Student: How does a binder hold a site that mixes exposed aromatic rings with charged and polar side chains?

Tutor: It has to cover the rings while finding partners for the polar groups it takes out of water. Here the target is a bacterial DUF3850 domain-containing protein, and the binder is a nanobody. Every structure and change in binding we discuss is a computed prediction rather than a measurement.

Student: These are the sequences, numbered sequentially along each chain rather than by an antibody scheme.

Target: MKHHDLKTWPPYFQDVMTGVKSFELRENDRDFAVGDTLCLREWDPQVSQYTMRAVTRRVVYVLPGGAFGLASTHVILGLGSI

Starting binder: DVQLVESGGGLVQPGGSLRLSCAYSGSISFLYLMDWYRQAPGKERELVAGIMHSPSTGADSTNYADSVKGRFTISRDSAKNTVYLQMNSLKPEDTAVYYCNAESPLSDKGYDYWGQGTQVTVSS

Co-folded model of the target and the binder:
């Protein structure tokens, strides 16, 4: 079980925090697996700073790229509670 | 592989106006953070304005450098895959090469694209 930190832009961060957004679409730059945890750290790209807000979610689903129009370099992660 | 193309630069008198365009293509979409930067001779490149879309609200969030607030306006026409910078009340200190920048929300490494730049010269 791995723990991953991910920079998350304010509009997407807000939607994950409220539960409106229950997934993450990302470049697949590491080995994401079901059961891993994500720390989504809010990052404001307009000023290149962390806002210091964060939320933790569990990976409950992995859709690898290479099908359904999703590039092979990308992944969709389904998010659940800790 | 050119995915950002700036246009609309030129020579203008103080107090004049210009509209810059940044056309994006390929993998770049309206969901990327789109910024205008500028670099004057002998100075560091600086952020001028940025526009970021919120998919759930459908609204854009804009940001401006203090030196251009009230004079410059960033906007987007998603049907044309283009971001604009409307520059009004131009001053000699606005003289610079203006660059378009696009940054993906999907990369943890902050990967971005740069245009080649367009020259703006404010002189009498």
């Amino acid at each position: 079980m791995k723990h991953h930190d991910l920079k998350t832009w304010p509009p997407y961060f807000q939607d994950v925090m409220t539960g409106v957004k229950s997934f993450e679409l990302r470049e697949n730059d590491r080995d994401f697996a079901v059961g891993d945890t994500l720390c989504l750290r809010e990052w404001d790209p307009q000023v290149s700073q962390y806002t210091m807000r964060a939320v933790t979610r569990r990976v409950v689903y992995v859709l690898p790229g290479g099908a359904f129009g999703l590039a092979s370099t990308h992944v969709i992660l389904g998010l659940g509670s800790i | 592989d050119v995915q950002l193309v700036e246009s609309g630069g030129g020579l203008v008198q103080p107090g004049g106006s210009l509209r810059l365009s940044c056309a994006y293509s390929g993998s770049i979409s309206f969901l990327y953070l789109m910024d205008w930067y500028r670099q004057a001779p002998g100075k560091e490149r600086e952020l001028v304005a940025g526009i970021m879309h919120s998919p759930s609200t459908g609204a854009d969030s804009t940001n401006y450098a203090d030196s251009v607030k009230g004079r410059f306006t960033i906007s987007r026409d998603s049907a044309k895959n283009t971001v604009y910078l409307q520059m009004n009340s131009l001053k000699p200190e606005d003289t610079a090469v203006y660059y378009c920048n696009a940054e993906s929300p999907l990369s943890d490494k902050g990967y971005d694209y740069w245009g080649q730049g367009t020259q703006v010269t404010v002189s009498s």

Where do they meet?

Tutor: The binder's three recognition loops, the CDRs, surround the target's Trp9. CDR2 also reaches a helix carrying Pro11, Tyr12 and Asp15, and a loop carrying Pro45 and Gln46. CDR3 lies along the target strand from Leu25 to Glu27. Each round is compared with the baseline, the best design so far.

Student: The first round pairs I51Y with S107Y. Ile51 in CDR2 grazes the target's Gln46, and Ser107 in CDR3 hydrogen-bonds to its Glu27. Is the binder improved?

Tutor: It appears not; predicted binding worsens sharply, and no reliable bound arrangement emerges. A tyrosine may be too long to reproduce serine's hydrogen bond, but either mutation could be responsible.

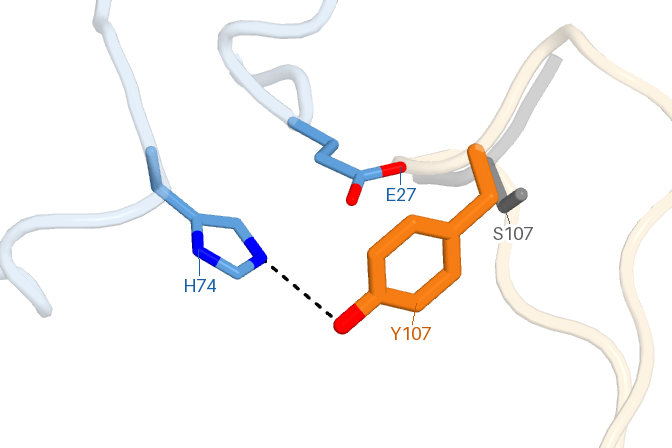
S107Y beside the target's Glu27 and His74, with the old side chain gray, the new one orange and target residues blue. Here and below, any dashes link polar atoms that lie close in one sampled model; the text goes by what most predictions agree on, which may be fewer bonds.

Student: Next come L33H and P105I. Leu33 in CDR1 rests against the target's Trp9, Pro45 and Gln46, and Pro105 in CDR3 against its Trp9 and Tyr12. Gain or loss?

Tutor: Seemingly a large loss, with the model unsure where the binder sits. Histidine brings polarity to a largely nonpolar patch, and isoleucine removes proline's backbone constraint. Their effects cannot be separated here.

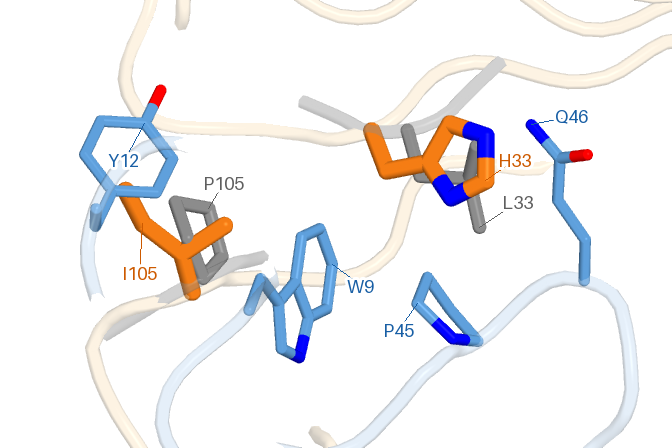
L33H and P105I with the target's Trp9, Tyr12, Pro45 and Gln46.

Student: Would G50Y with S56Y strengthen the grip? Both are in CDR2, where Gly50 just brushes the target's Gln46 and Ser56 hydrogen-bonds to its Asp15.

Tutor: No, the predicted grip weakens greatly, and the binder has no settled placement. Large rings replacing such small residues may crowd the interface, though either could do so alone.

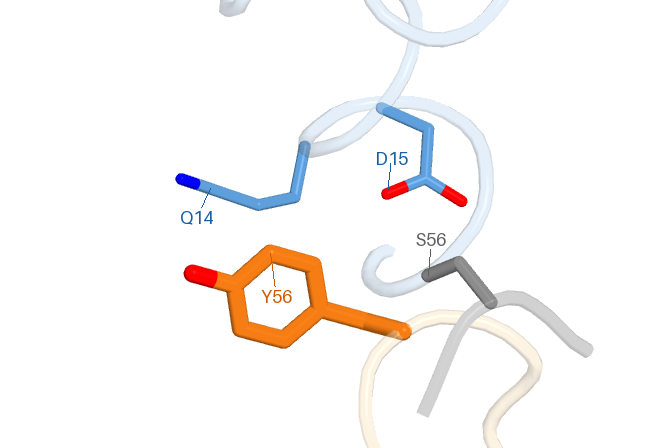
S56Y near the target's Gln14 and Asp15.

Student: Leu31 in CDR1 makes only glancing contact with the target's Trp9 and Tyr12. Is the binder improved by L31V?

Tutor: It appears not; computed binding is far worse, without a trustworthy complex. Such faint contacts don't explain that. Perhaps valine, which branches next to the backbone, alters the loop's shape.

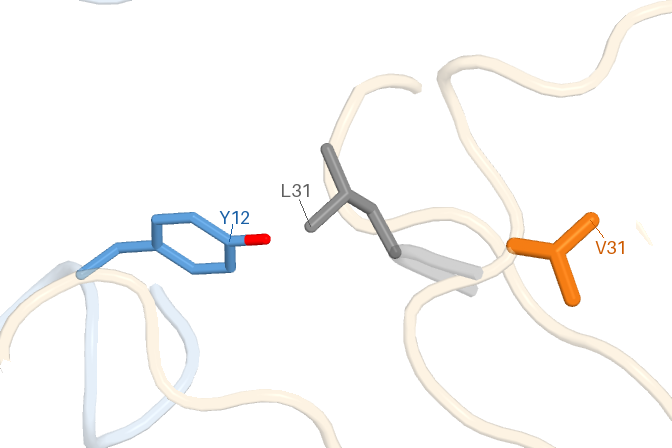
L31V near the target's Tyr12, with the variant laid onto the earlier design's pose.

Student: Now S107P with D108S. Ser107 bonds to the target's Glu27. Asp108, also in CDR3, touches the target's Leu6, hydrogen-bonds to its Lys7 backbone and forms a salt bridge with its Arg30, despite the like charge of Asp29 nearby. Is that a gain or a loss?

Tutor: A large predicted loss. Pro107 leans on the target's Arg26, while Ser108 merely skims Glu27. The old polar bonds are gone, and the binder's Leu106 loses its backbone hydrogen bond to Glu27 and its contact with His74. Removing the like charge evidently cannot compensate for this network coming apart.

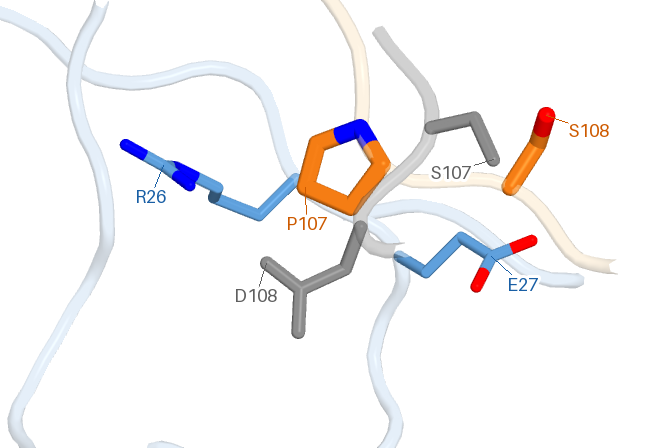
D108S and S107P with the target's Arg26 and Glu27, with the old binder laid onto the new pose.

Student: Would P55K and S104K tighten the hold? Pro55 in CDR2 lies against the target's Tyr12, and Ser104 in CDR3 hardly reaches its Trp9.

Tutor: No, the hold is predicted to be much weaker, and no convincing complex forms in the model. Long, charged lysines may be costly to bury beside these rings, but neither mutation is isolated.

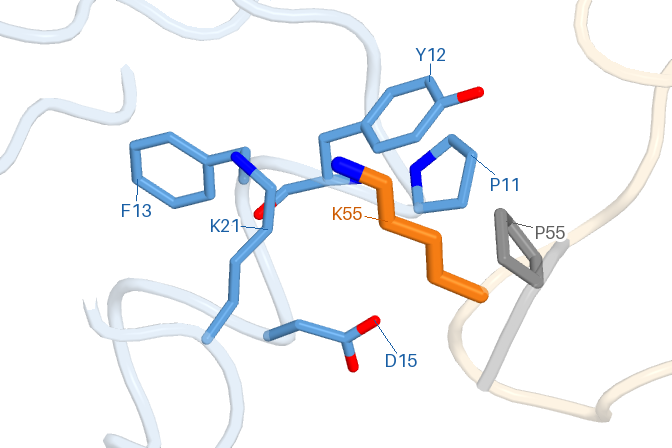
P55K with the target's Pro11, Tyr12, Phe13, Asp15 and Lys21, with the variant laid onto the earlier design's pose.

Student: Back to Gly50, at the fringe of the target's Gln46. Is the binder improved by G50W?

Tutor: It appears not; predicted binding drops steeply. Trp50 does press against Gln46, and the binder's Asp108 gains a salt bridge to Arg26. However, its Met52 leaves the target's Pro45 and its Leu106 leaves His74. The bulky ring probably shifts the binder, so added contact need not mean a better fit.

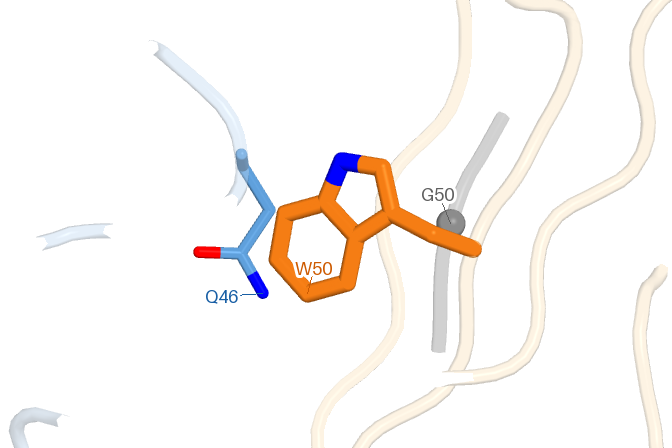
G50W beside the target's Gln46.

Student: What about P105V, replacing the proline that sits against the target's Trp9 and Tyr12? Gain or loss?

Tutor: Seemingly a heavy loss, with the docking left uncertain. Valine is nonpolar and similar in size, which suggests that proline's ring shape or backbone rigidity is what counts.

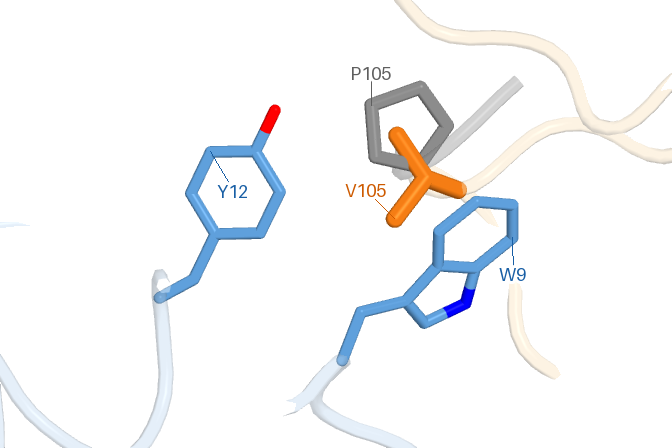
P105V with the target's Trp9 and Tyr12.

Student: Ser104 has only a faint contact with the target's Trp9. Would S104L strengthen the grip?

Tutor: No, the modelled grip is far weaker, and no dependable binding geometry appears. Leucine and lysine are both much larger than serine, so this part of CDR3 may lack room.

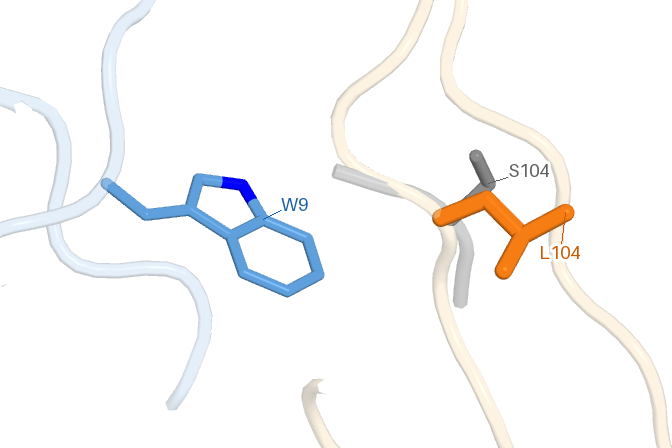
S104L near the target's Trp9.

Student: Ser54 in CDR2 lightly touches the target's Pro11. Is the binder improved by S54D?

Tutor: It appears not; predicted binding hardly changes. Asp54 settles against Pro11, and the binder's framework residue Asn63 gains a hydrogen bond to Gln46. Meanwhile its Met52 loses Pro11 and its Ser56 loses the bond to Asp15. These changes plausibly cancel, and the mutation is not kept.

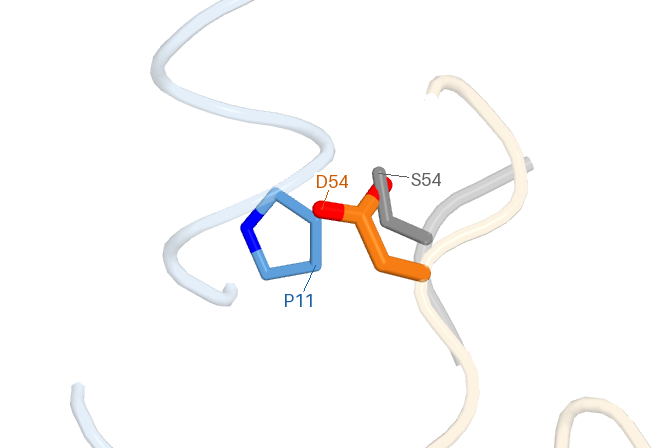
S54D beside the target's Pro11.

Student: Take P105M, again at the proline facing the target's Trp9 and Tyr12. Which way does binding go?

Tutor: Far down, by prediction, with no clear docking. Methionine can mold itself around aromatic rings, but it probably cannot brace the loop as proline does.

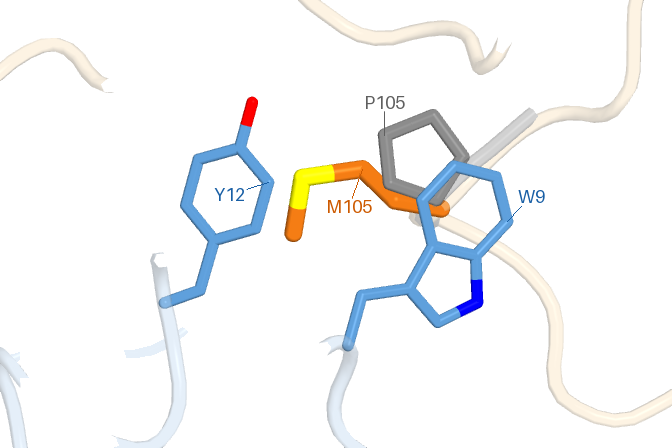
P105M with the target's Trp9 and Tyr12.

Student: Would P105L, facing those same rings, strengthen the grip?

Tutor: No, it is expected to weaken it greatly, and the placement is again unreliable. Valine, methionine and leucine each fail alone, as isoleucine does in a pair, so nonpolar bulk seems no substitute for proline.

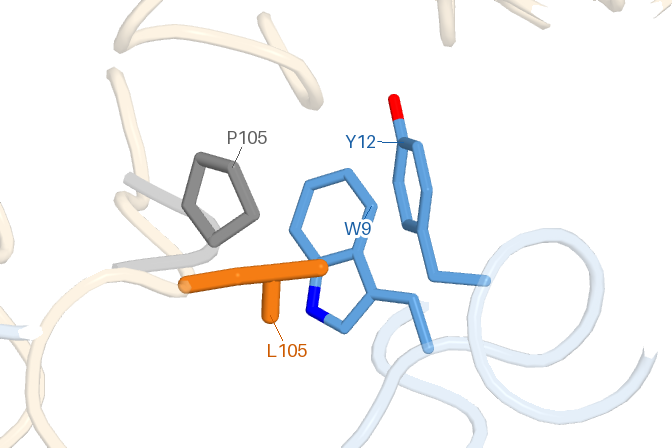
P105L with the target's Trp9 and Tyr12.

Student: Is the binder improved by G50S, at the glycine that brushes the target's Gln46?

Tutor: It appears so; predicted binding is plainly better. Ser50 hydrogen-bonds to Gln46. A small hydroxyl can apparently partner that glutamine without the crowding suspected for tryptophan and tyrosine. G50S joins the baseline.

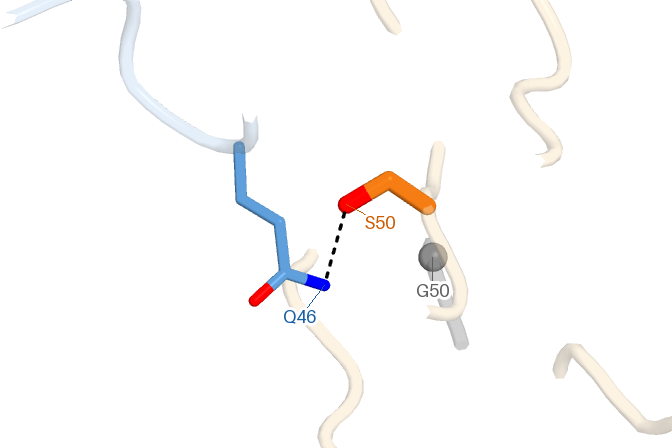
G50S beside the target's Gln46.

Student: Tyr32 in CDR1 only grazes the target's Trp9. Is Y32N a gain or a loss?

Tutor: Seemingly a large loss against the new baseline. Asn32 hydrogen-bonds to the target's Tyr12, and the binder's Asp108 gains a salt bridge to Arg26 and escapes Asp29. Yet the binder's Asn63 loses both its packing against Gln46 and its bond to that residue's backbone. The tyrosine may support the loop arrangement that keeps this distant contact in place.

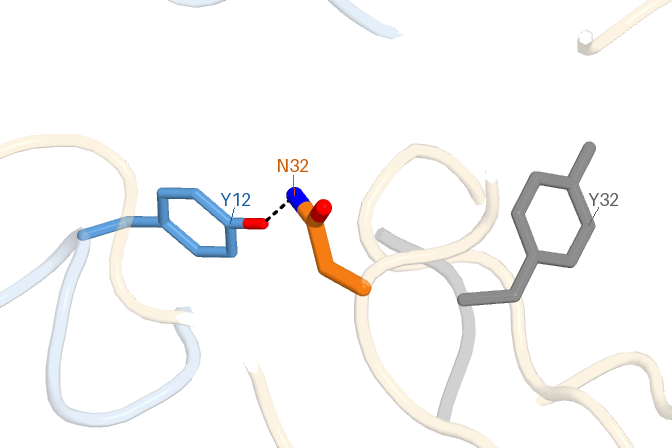
Y32N near the target's Tyr12.

Student: Lys109 in CDR3 is just within reach of the target's Asp29. Would K109S strengthen the grip?

Tutor: No, predicted binding stays roughly where it was. Ser109 makes no lasting contact with the target. Opposite charges that seldom meet probably contribute little, and the baseline keeps its lysine.

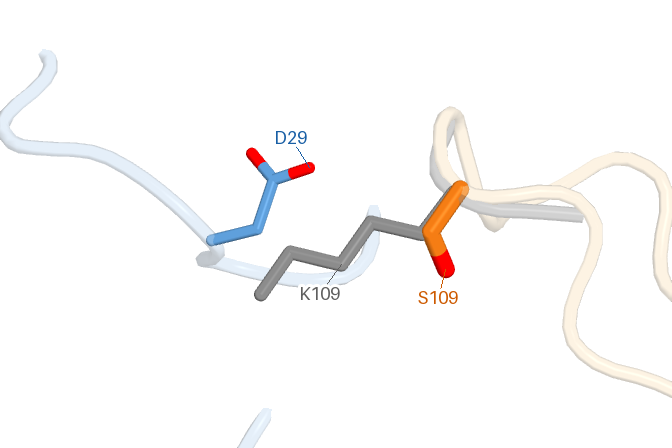
K109S near the target's Asp29.

Student: Now L106S with Y111T, both in CDR3. Leu106 lies against the target's Leu25, Arg26 and His74, with a backbone-to-backbone hydrogen bond to Glu27. Tyr111 skims Glu27. Is the binder improved?

Tutor: It appears so; computed binding plainly improves. Ser106 keeps the backbone bond and the contacts with Leu25 and Arg26, and now hydrogen-bonds to His74. Thr111 hydrogen-bonds to Glu27. Short hydroxyl side chains seem to suit this polar edge, although neither mutation can take the credit alone. Both are carried forward.

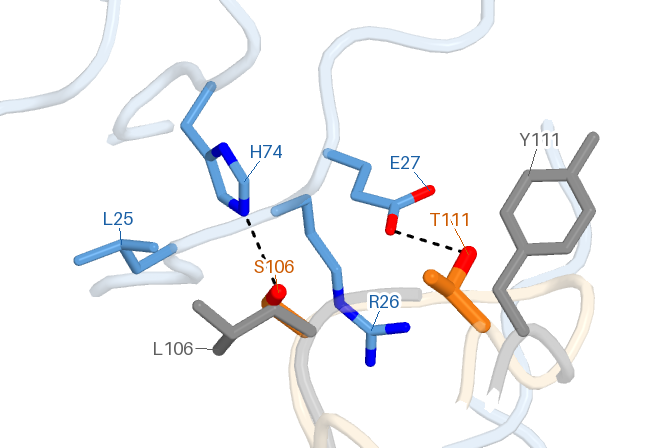
L106S and Y111T with the target's Leu25, Arg26, Glu27 and His74.

Student: Which design is best overall?

Tutor: The one combining G50S, L106S and Y111T. It is predicted to bind far better than the starting binder, and its interface is modelled with confidence.

Final binder: DVQLVESGGGLVQPGGSLRLSCAYSGSISFLYLMDWYRQAPGKERELVASIMHSPSTGADSTNYADSVKGRFTISRDSAKNTVYLQMNSLKPEDTAVYYCNAESPSSDKGTDYWGQGTQVTVSS

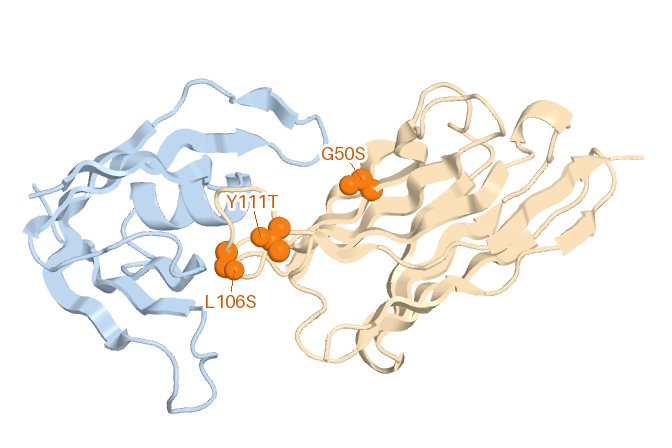
The whole final complex, with the target pale blue, the binder pale orange and the side chains that differ from the start as orange spheres.

Student: So what does this target want from a binder?

Tutor: The predictions favor a snug, mostly nonpolar center. The binder's Leu33, Met52, Glu103 and Pro105 cover the target's Trp9, while Pro55 and Pro105 meet its Tyr12. The case for proline at 105 is especially strong.

Around that center they favor short polar side chains. The binder's Ser50, Ser61 and Asn63 bond to the target's Gln46, Ser56 to Asp15, Ser106 to His74, and Ser107 and Thr111 to Glu27. Position 106 also pairs with the Glu27 backbone, and Asp108 holds the target's Lys7 backbone and Arg30.

They disfavor large rings at binder position 50, long side chains at 104, and replacing Ser107 and Asp108 together. They also favor keeping Leu31 and Tyr32, which scarcely touch the target but may shape the loop that does.